The starting design is a 112-residue nanobody set against a response regulatory domain-containing protein from Chloroflexota. All structures here are computed, and each shift in binding is a prediction that no measurement has checked.

Target sequence: MVAWNSSGANKMQNILVISKDEEMLNVWTTFFREKNYQVICEKNPNEGLQTSRLLTPALIIIDLDLSQSEYLEFCRQIRSTTNGSILVLASKNNESDISNYYQVGADELITKPVNPMAVLIKAITRLARQEWITPRKEVVQVHV

Starting nanobody: EVQLVESGGGLVQAGGSLRLSCVASGITLKGSILAWYRQPPGNERDWVATIYLGATVYADSVKGRFTVSRDNAKNTLYLQMNSLEPEDTATYYCWDFDESIWGQGTLVTVSS

This is the structural model for those sequences.
């Protein structure tokens, strides 16, 4: 991706999805591709963290099957790599569990089992807001 | 007027099968993100399955037993339910993301 800043110039945004759920990934990538975003999929936390550091994605969707303590630590690590939006999918949690995700830097928490559309609605809203404050690239590109 | 009408619910023994239909009128389902939800008695509505273009995804509780599909020529969404269990007892609803509308629901009762 090539970055630029100018009024009216196109830009490319990266979406990172960290999930082992291939069906969910297929729905999300189909949707984002239709909207011309670049989507990078990683299946494990370590590669997801590395990709976040390298690409500083505008949006990160985290859908892993980890213990809550592992999940919170992973979210904290991801938050440290980017100012982008972090959407976390987690099993049903009590009030204090939910608060813990926000304290470690998640922007949205979505309780599983989840309709992938709930995720997509939140993702679109976050991407639209970030587009206004994200530095622009001078290279014209079509989002994938 | 835009409407979604579910049908195909009924009483079935555990281990049995049913196919639910959701017929749309006033809109075209092709290209829409479509879903099935269910509401067990006395509980909140739970997501079951989603289809968008050729992509499908299922809740873990139904994976391998339920299949969602769409017939564009009939403008109809389907849910094939196999190996039904009493826990599948619920009113089943179809949902269209683009119009943000629900059908009226169809009741499925699975007896043990």
């Amino acid at each position: 991706m090539v970055a630029w800043n100018s009024s009216g110039a196109n830009k490319m945004q990266n979406i990172l999805v960290i999930s082992k759920d291939e069906e969910m990934l297929n729905v999300w990538t189909t949707f984002f591709r239709e909207k011309n975003y670049q989507v990078i999929c990683e299946k494990n936390p370590n590669e997801g963290l590395q990709t976040s550091r390298l690409l500083t994605p505008a949006l990160i969707i985290i859908d892993l099957d980890l213990s809550q303590s592992e999940y919170l630590e992973f979210c904290r690590q991801i938050r440290s790599t980017t100012n982008g939006s972090i959407l976390v999918l987690a099993s049903k949690n009590n009030e204090s569990d939910i608060s813990n995700y926000y304290q470690v830097g998640a922007d949205e928490l979505i309780t599983k089992p989840v309709n992938p559309m709930a995720v997509l609605i939140k993702a679109i809203t976050r991407l639209a807001r970030q587009e206004w404050i994200t530095p622009r690239k001078e290279v014209v590109q079509v989002h994938v | 007027e835009v409407q979604l009408v579910e049908s195909g619910g009924g009483l079935v023994q555990a281990g049995g099968s049913l196919r639910l239909s959701c017929v749309a009128s006033g809109i075209t389902l092709k290209g829409s993100i479509l879903a099935w939800y269910r509401q067990p008695p006395g509980n909140e509505r739970d997501w079951v399955a989603t289809i968008y273009l050729g992509a499908t995804v299922y809740a873990d509780s139904v994976k391998g037993r339920f299949t969602v599909s769409r017939d564009n020529a009939k403008n109809t969404l389907y849910l094939q339910m196999n190996s039904l269990e009493p826990e599948d007892t619920a009113t089943y609803y179809c949902w269209d993301f683009d119009e943000s509308i629900w059908g009226q629901g169809t009741l499925v009762t699975v007896s043990s």

Residues are numbered sequentially along each chain, without an antibody numbering scheme.

The nanobody's CDR2 lies along the target helix running from Glu23 to Phe31. Ile33 in CDR1, and Trp95 and Phe97 in CDR3, meet the target's Met117. The framework joins in too: Trp47 rests against the target loop around Asn115, Tyr37 hydrogen-bonds to that asparagine, and Lys63 forms a salt bridge with the target's Glu23.

Each variant is compared with the current lead, initially this design. Replacements are always in the binder.

## Variant 1: positions 55 and 57

What happens with valine in place of Ala55 and isoleucine in place of Val57?

Prediction: The pair is expected to hurt. Ala55 sits against the target's Asn26 and Val27, and Val57 against Glu23, Met24, Val27 and Pro116. Extra bulk may crowd this stretch, though the variant has no reliable pose to inspect.

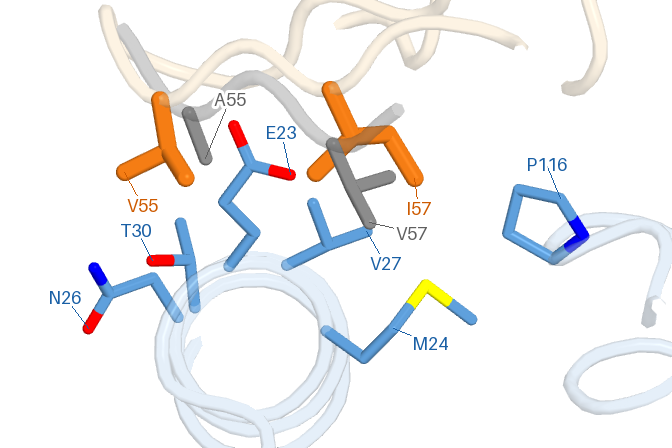
Val55 and Ile57 near target Glu23, Asn26, Val27 and Pro116, with old side chains gray, new ones orange and target residues blue. Each close-up shows one of several predicted models, with close polar atoms joined by dashes; the description keeps to bonds found in a majority of the models.

## Variant 2: position 99

Does glycine in place of Glu99 matter?

Prediction: Modelled binding is essentially unchanged. Neither residue keeps a lasting contact with the target from this CDR3 position, so the lead stays.

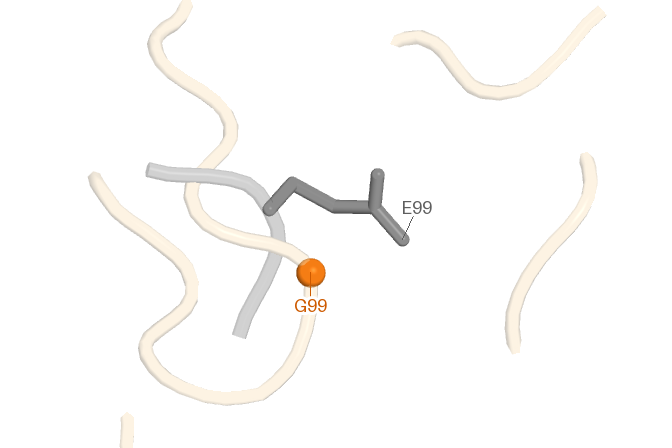
Glycine in place of Glu99, with no target residue close enough to draw.

## Variant 3: position 55

How about threonine in place of Ala55?

Prediction: The variant is predicted to bind more weakly. It cannot be placed with confidence, and the lone replacement suggests that the spot against the target's Asn26 and Val27 suits a methyl group better than a branched, polar side chain.

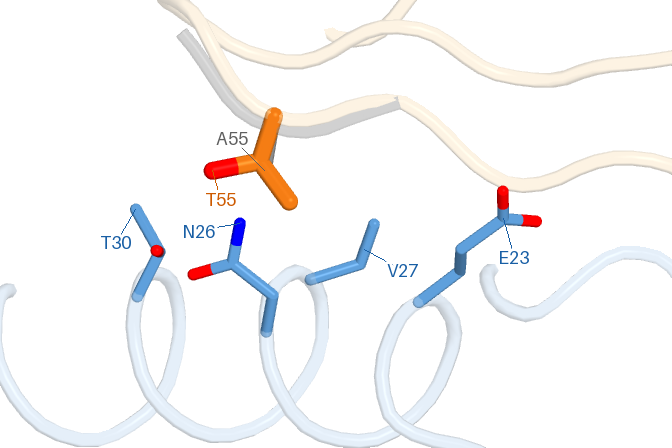
Thr55 laid onto the earlier pose, near target Asn26, Val27 and Thr30.

## Variant 4: positions 33 and 56

What about phenylalanine in place of Ile33, with histidine in place of Thr56?

Prediction: The modelled interaction gets stronger, and this becomes the current lead. Phe33 keeps isoleucine's contacts with the target's Phe31 and Met117 and also reaches Val27 and Leu120. His56, like the threonine, only grazes Glu23 and Val27. Fuller coverage of a hydrophobic patch is a plausible cause, although neither replacement is tested alone. Elsewhere, the binder's Tyr58 loses a backbone hydrogen bond to the target's Glu23.

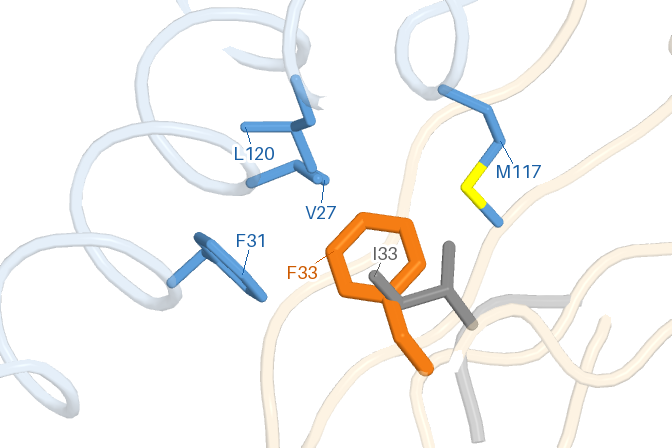
Phenylalanine in place of Ile33, among target Val27, Phe31, Met117 and Leu120.

## Variant 5: positions 57 and 97

What follows from glutamine in place of Val57 and isoleucine in place of Phe97?

Prediction: Much weaker binding is expected. In the lead, Val57 touches the target's Glu23, Met24 and Val27, while Phe97 lies against Phe31, Met117, Ile121 and Ile124. A polar amide may suit valine's largely greasy site poorly, but with no dependable pose, either replacement could be responsible.

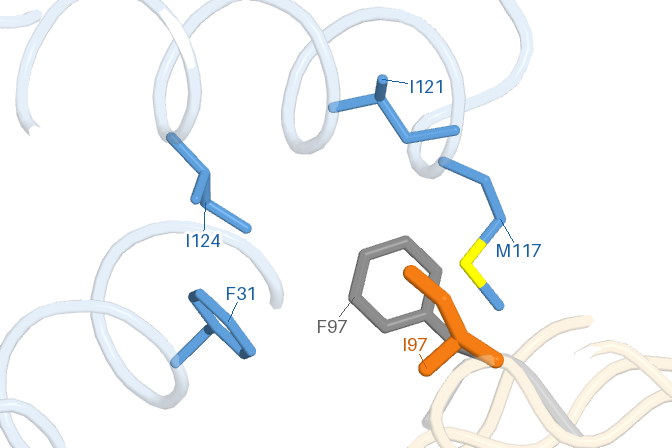
Ile97 laid onto the earlier pose, near target Phe31, Met117, Ile121 and Ile124.

## Variant 6: positions 50 and 97

And arginine in place of Thr50, with isoleucine in place of Phe97?

Prediction: The modelled interaction gets far weaker. No convincing pose emerges. The lead's Thr50 lies just within reach of the target's Val27, Pro116 and Met117, where a long, charged side chain may be hard to fit. Ile97 could also contribute.

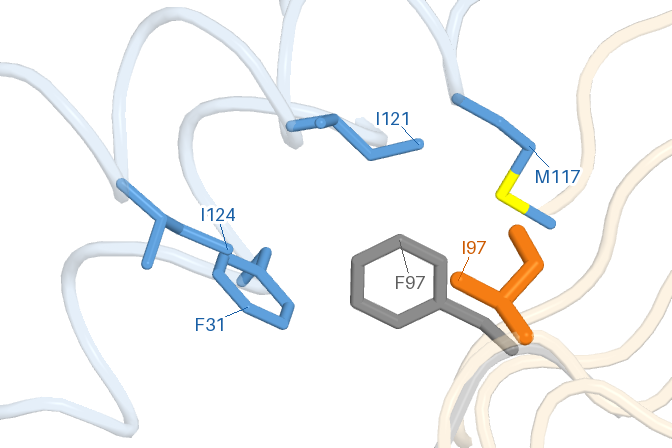
Isoleucine in place of Phe97, overlaid on the earlier pose by target Phe31, Met117, Ile121 and Ile124.

## Variant 7: positions 50 and 97

How does the design fare with asparagine in place of Thr50 and valine in place of Phe97?

Prediction: This is expected to hurt badly. Asparagine brings an amide near the target's Pro116, and valine removes the ring beside Met117. The pose is too uncertain to separate their effects.

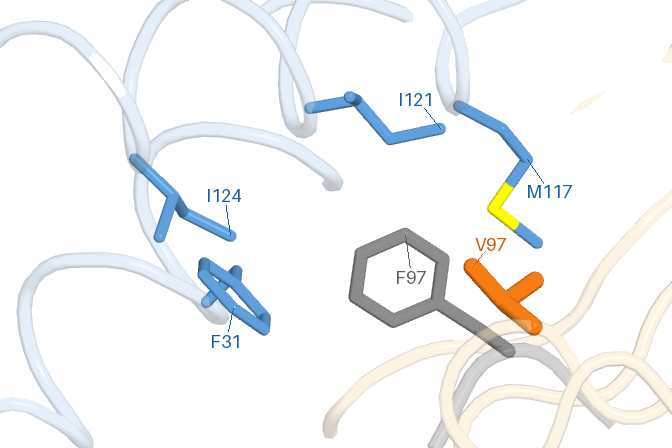
Val97 laid onto the earlier pose, near target Phe31, Met117, Ile121 and Ile124.

## Variant 8: positions 54 and 97

What comes of aspartate in place of Gly54 and glycine in place of Phe97?

Prediction: The variant is predicted to bind far more tightly and takes over as lead. Position 54 has no steady target contact before or after, and Gly97 merely brushes the target's Met117, giving up the ring's hydrophobic contacts. Meanwhile, the binder's Trp47 gains contact with the target's Pro113 and Val114, and Thr50 regains a hydrogen bond to Asn115 seen in the starting design.

Glycine may let the nanobody settle against that loop in a way that phenylalanine, isoleucine and valine do not. That is an inference, and Asp54 may share the credit.

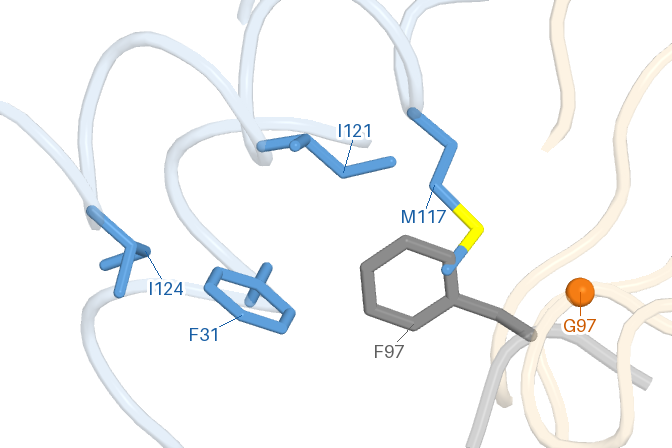
Glycine in place of Phe97, beside target Phe31, Met117, Ile121 and Ile124.

## Variant 9: positions 50 and 58

What do serine in place of Thr50 and phenylalanine in place of Tyr58 do?

Prediction: Computed binding stays about level, so neither is kept. Ser50 preserves the hydrogen bond to the target's Asn115 and the contact with Pro116, suggesting that a small hydroxyl-bearing residue suffices. Either ring at 58 only skims the target's Glu23.

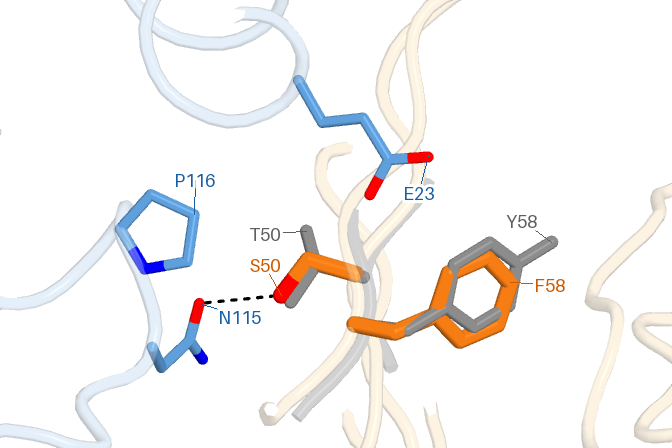
Ser50 and Phe58 with target Glu23, Asn115 and Pro116.

## Variant 10: positions 33 and 53

What is the effect of asparagine in place of Phe33 and valine in place of Leu53?

Prediction: The modelled interaction weakens. Phe33 spans the target's Val27, Phe31, Met117 and Leu120, whereas Asn33 retains only Met117. Val53 still touches the target's Thr30 but loses leucine's contact with Glu34. Both shorter side chains cover less surface, which probably explains the decline.

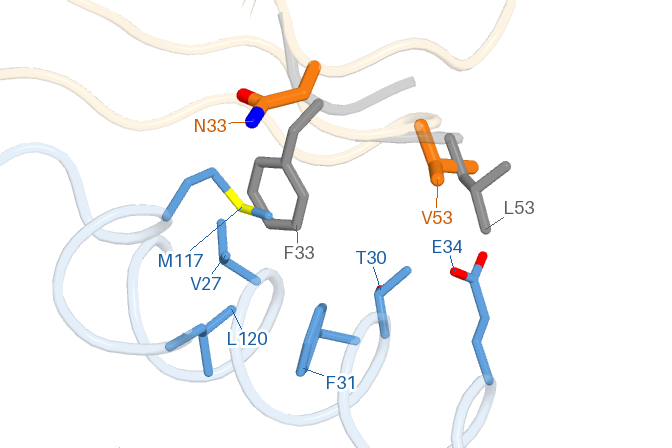
Asn33 and Val53 near target Thr30, Phe31, Glu34 and Met117.

## Variant 11: position 58

Does serine in place of Tyr58 change anything?

Prediction: It is expected to help, and the variant becomes the current lead. Tyr58 hardly touches the target's Glu23, while Ser58 forms a backbone hydrogen bond to it. The starting design made that bond with tyrosine, so serine may simply make it easier to adopt in this lead. The predicted gain comes despite the binder's Asp60 moving close to the target's like-charged Asp21.

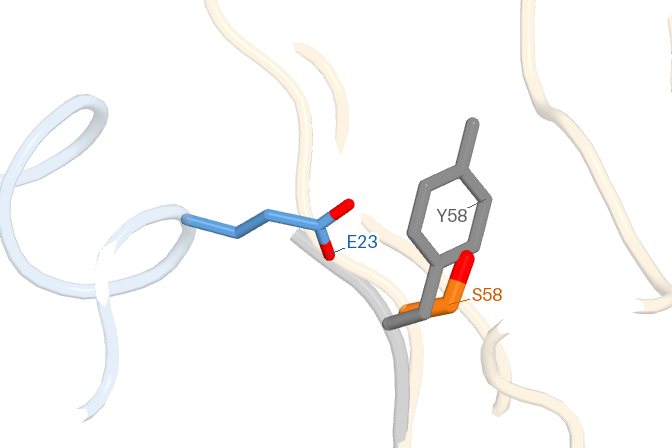
Serine in place of Tyr58 beside target Glu23, with the old binder laid onto the new pose.

## Variant 12: positions 33 and 52

What happens with arginine in place of Phe33 and histidine in place of Tyr52?

Prediction: Binding is predicted to weaken sharply. Phe33 now contacts the target's Trp4, Phe31, Met117 and Leu120, and Tyr52 rests on Thr30 and Phe31. A charge and a smaller, polar ring plausibly suit this hydrophobic surface poorly, though no trustworthy pose is available.

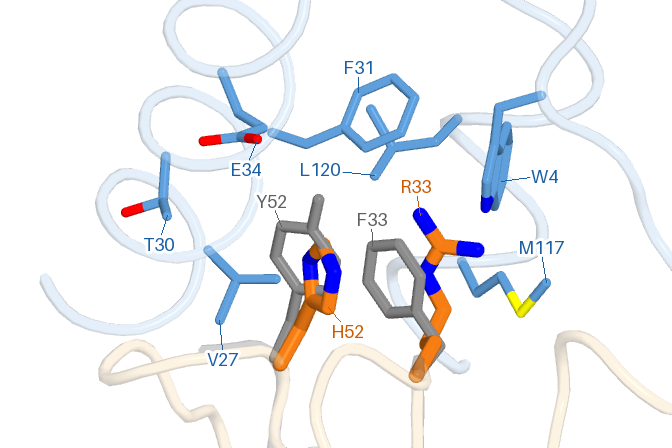
Arg33 and His52 laid onto the earlier pose, near target Trp4, Thr30, Phe31 and Met117.

## Variant 13: positions 50 and 55

How about valine in place of Thr50 and isoleucine in place of Ala55?

Prediction: The pair is expected to hurt considerably. Valine lacks the hydroxyl that Thr50 offers the target's Asn115, and isoleucine adds bulk against Asn26 and Val27. Either could matter, and the model finds no secure placement.

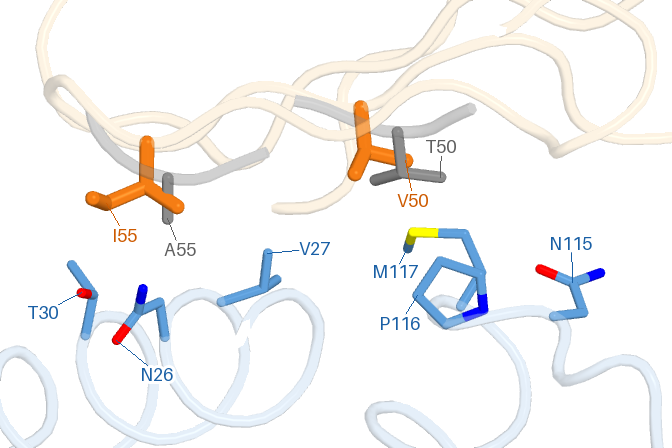
Val50 and Ile55 near target Asn26, Val27, Asn115 and Pro116.

## Variant 14: position 98

What does serine in place of Asp98 do?

Prediction: Little changes in modelled binding, and Asp98 stays. Its backbone hydrogen-bonds to the backbone of the target's Val2, while Ser98 makes no persistent contact. That bond seems to contribute little.

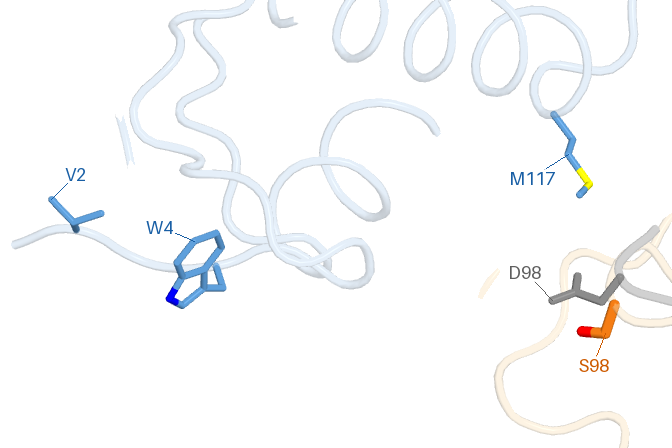
Serine in place of Asp98, near target Val2, Trp4 and Met117.

## Variant 15: positions 33 and 55

What about tryptophan in place of Phe33, with serine in place of Ala55?

Prediction: The variant is predicted to bind much more weakly. Trp33 keeps the target's Phe31 and Met117 but loses Trp4 and Leu120, so the larger ring may fit less well. Ser55 retains alanine's contacts and adds hydrogen bonds to the target's Thr30 and the backbone of Asn26, yet these do not rescue the pair.

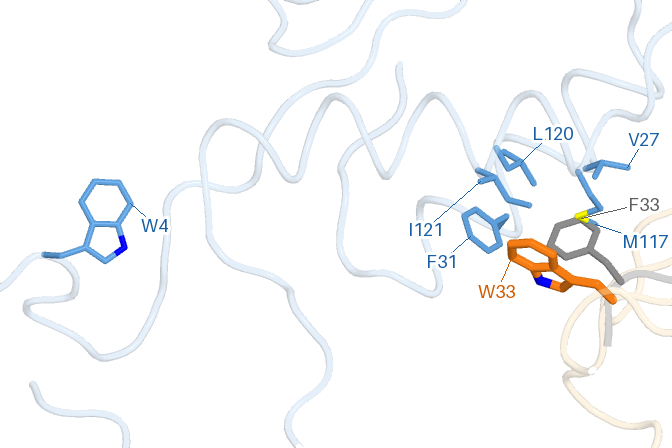
Tryptophan in place of Phe33, among target Trp4, Phe31, Met117 and Leu120.

## Variant 16: positions 35 and 52

What follows from serine in place of Ala35 and asparagine in place of Tyr52?

Prediction: The modelled interaction gets much weaker. Ser35 loses alanine's faint contact with the target's Asn115. Asn52 only grazes Phe31 and Glu34, where tyrosine lay firmly against Thr30 and Phe31. Losing the ring looks the likelier cause, though the pairing leaves that open.

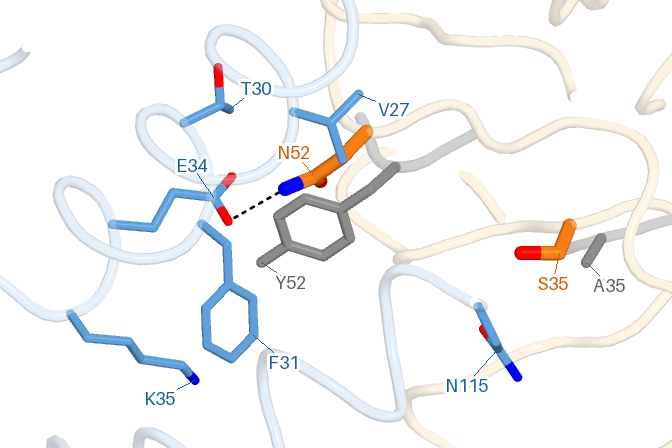
Ser35 and Asn52 near target Thr30, Phe31, Glu34 and Asn115.

## Variant 17: positions 55 and 58

How do glycine in place of Ala55 and methionine in place of Ser58 fare?

Prediction: A large drop in binding is expected. Without the methyl group, Gly55 scarcely reaches the target's Asn26 and Val27, and Met58 loses the backbone hydrogen bond to Glu23. Both changes plausibly loosen CDR2's hold on the helix.

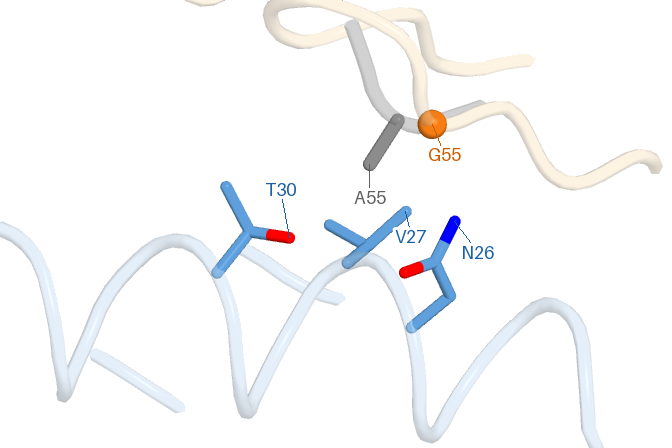
Glycine in place of Ala55, beside target Asn26, Val27 and Thr30.

## Variant 18: positions 52 and 100

What comes of phenylalanine in place of Tyr52 and arginine in place of Ser100?

Prediction: Computed binding becomes far weaker. Phe52 keeps tyrosine's contacts with the target's Thr30 and Phe31, and position 100 swaps a light touch on Val2 for one on Ile121. These small differences do not explain the drop, but the pose also shifts, and the binder's Ser58 loses its backbone hydrogen bond to Glu23.

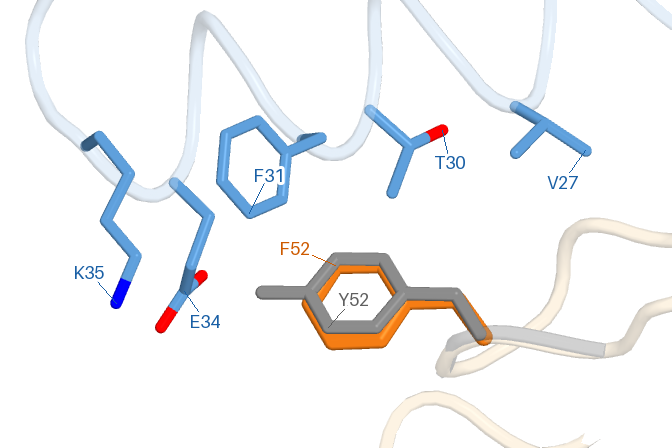
Phenylalanine in place of Tyr52, near target Thr30, Phe31 and Glu34.

## What this target wants

The best design overall is variant 11, which carries Phe33, Asp54, His56, Ser58 and Gly97. It has a confidently modelled interface and is predicted to bind far more tightly than the start.

Final nanobody: EVQLVESGGGLVQAGGSLRLSCVASGITLKGSFLAWYRQPPGNERDWVATIYLDAHVSADSVKGRFTVSRDNAKNTLYLQMNSLEPEDTATYYCWDGDESIWGQGTLVTVSS

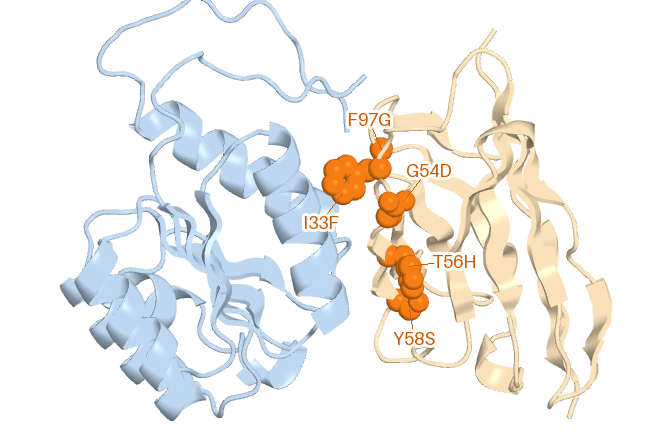
The final complex, target pale blue and binder pale orange, with side chains that differ from the start as orange spheres.

The predictions favor phenylalanine at binder position 33, on the hydrophobic patch around the target's Phe31, Met117 and Leu120, with Tyr52 and Trp95 alongside. Along the target's Glu23 helix they favor Leu53, a compact alanine at 55, valine at 57 and serine at 58, with Lys63 pairing with Asp21 and Glu23. At the target's Asn115 loop, the preferred design keeps Tyr37, Trp47 and a small hydroxyl-bearing residue at 50. Glycine at 97 is favored together with Asp54, while 98 and 99 each tolerate the replacement tried.

The models argue against branched residues at 55. They also disfavor variants with asparagine, arginine or tryptophan at 33, those that replace Tyr52 or Val57, and those that take the hydroxyl from 50. Most of this evidence comes from paired replacements, so it speaks more firmly about combinations than about single residues.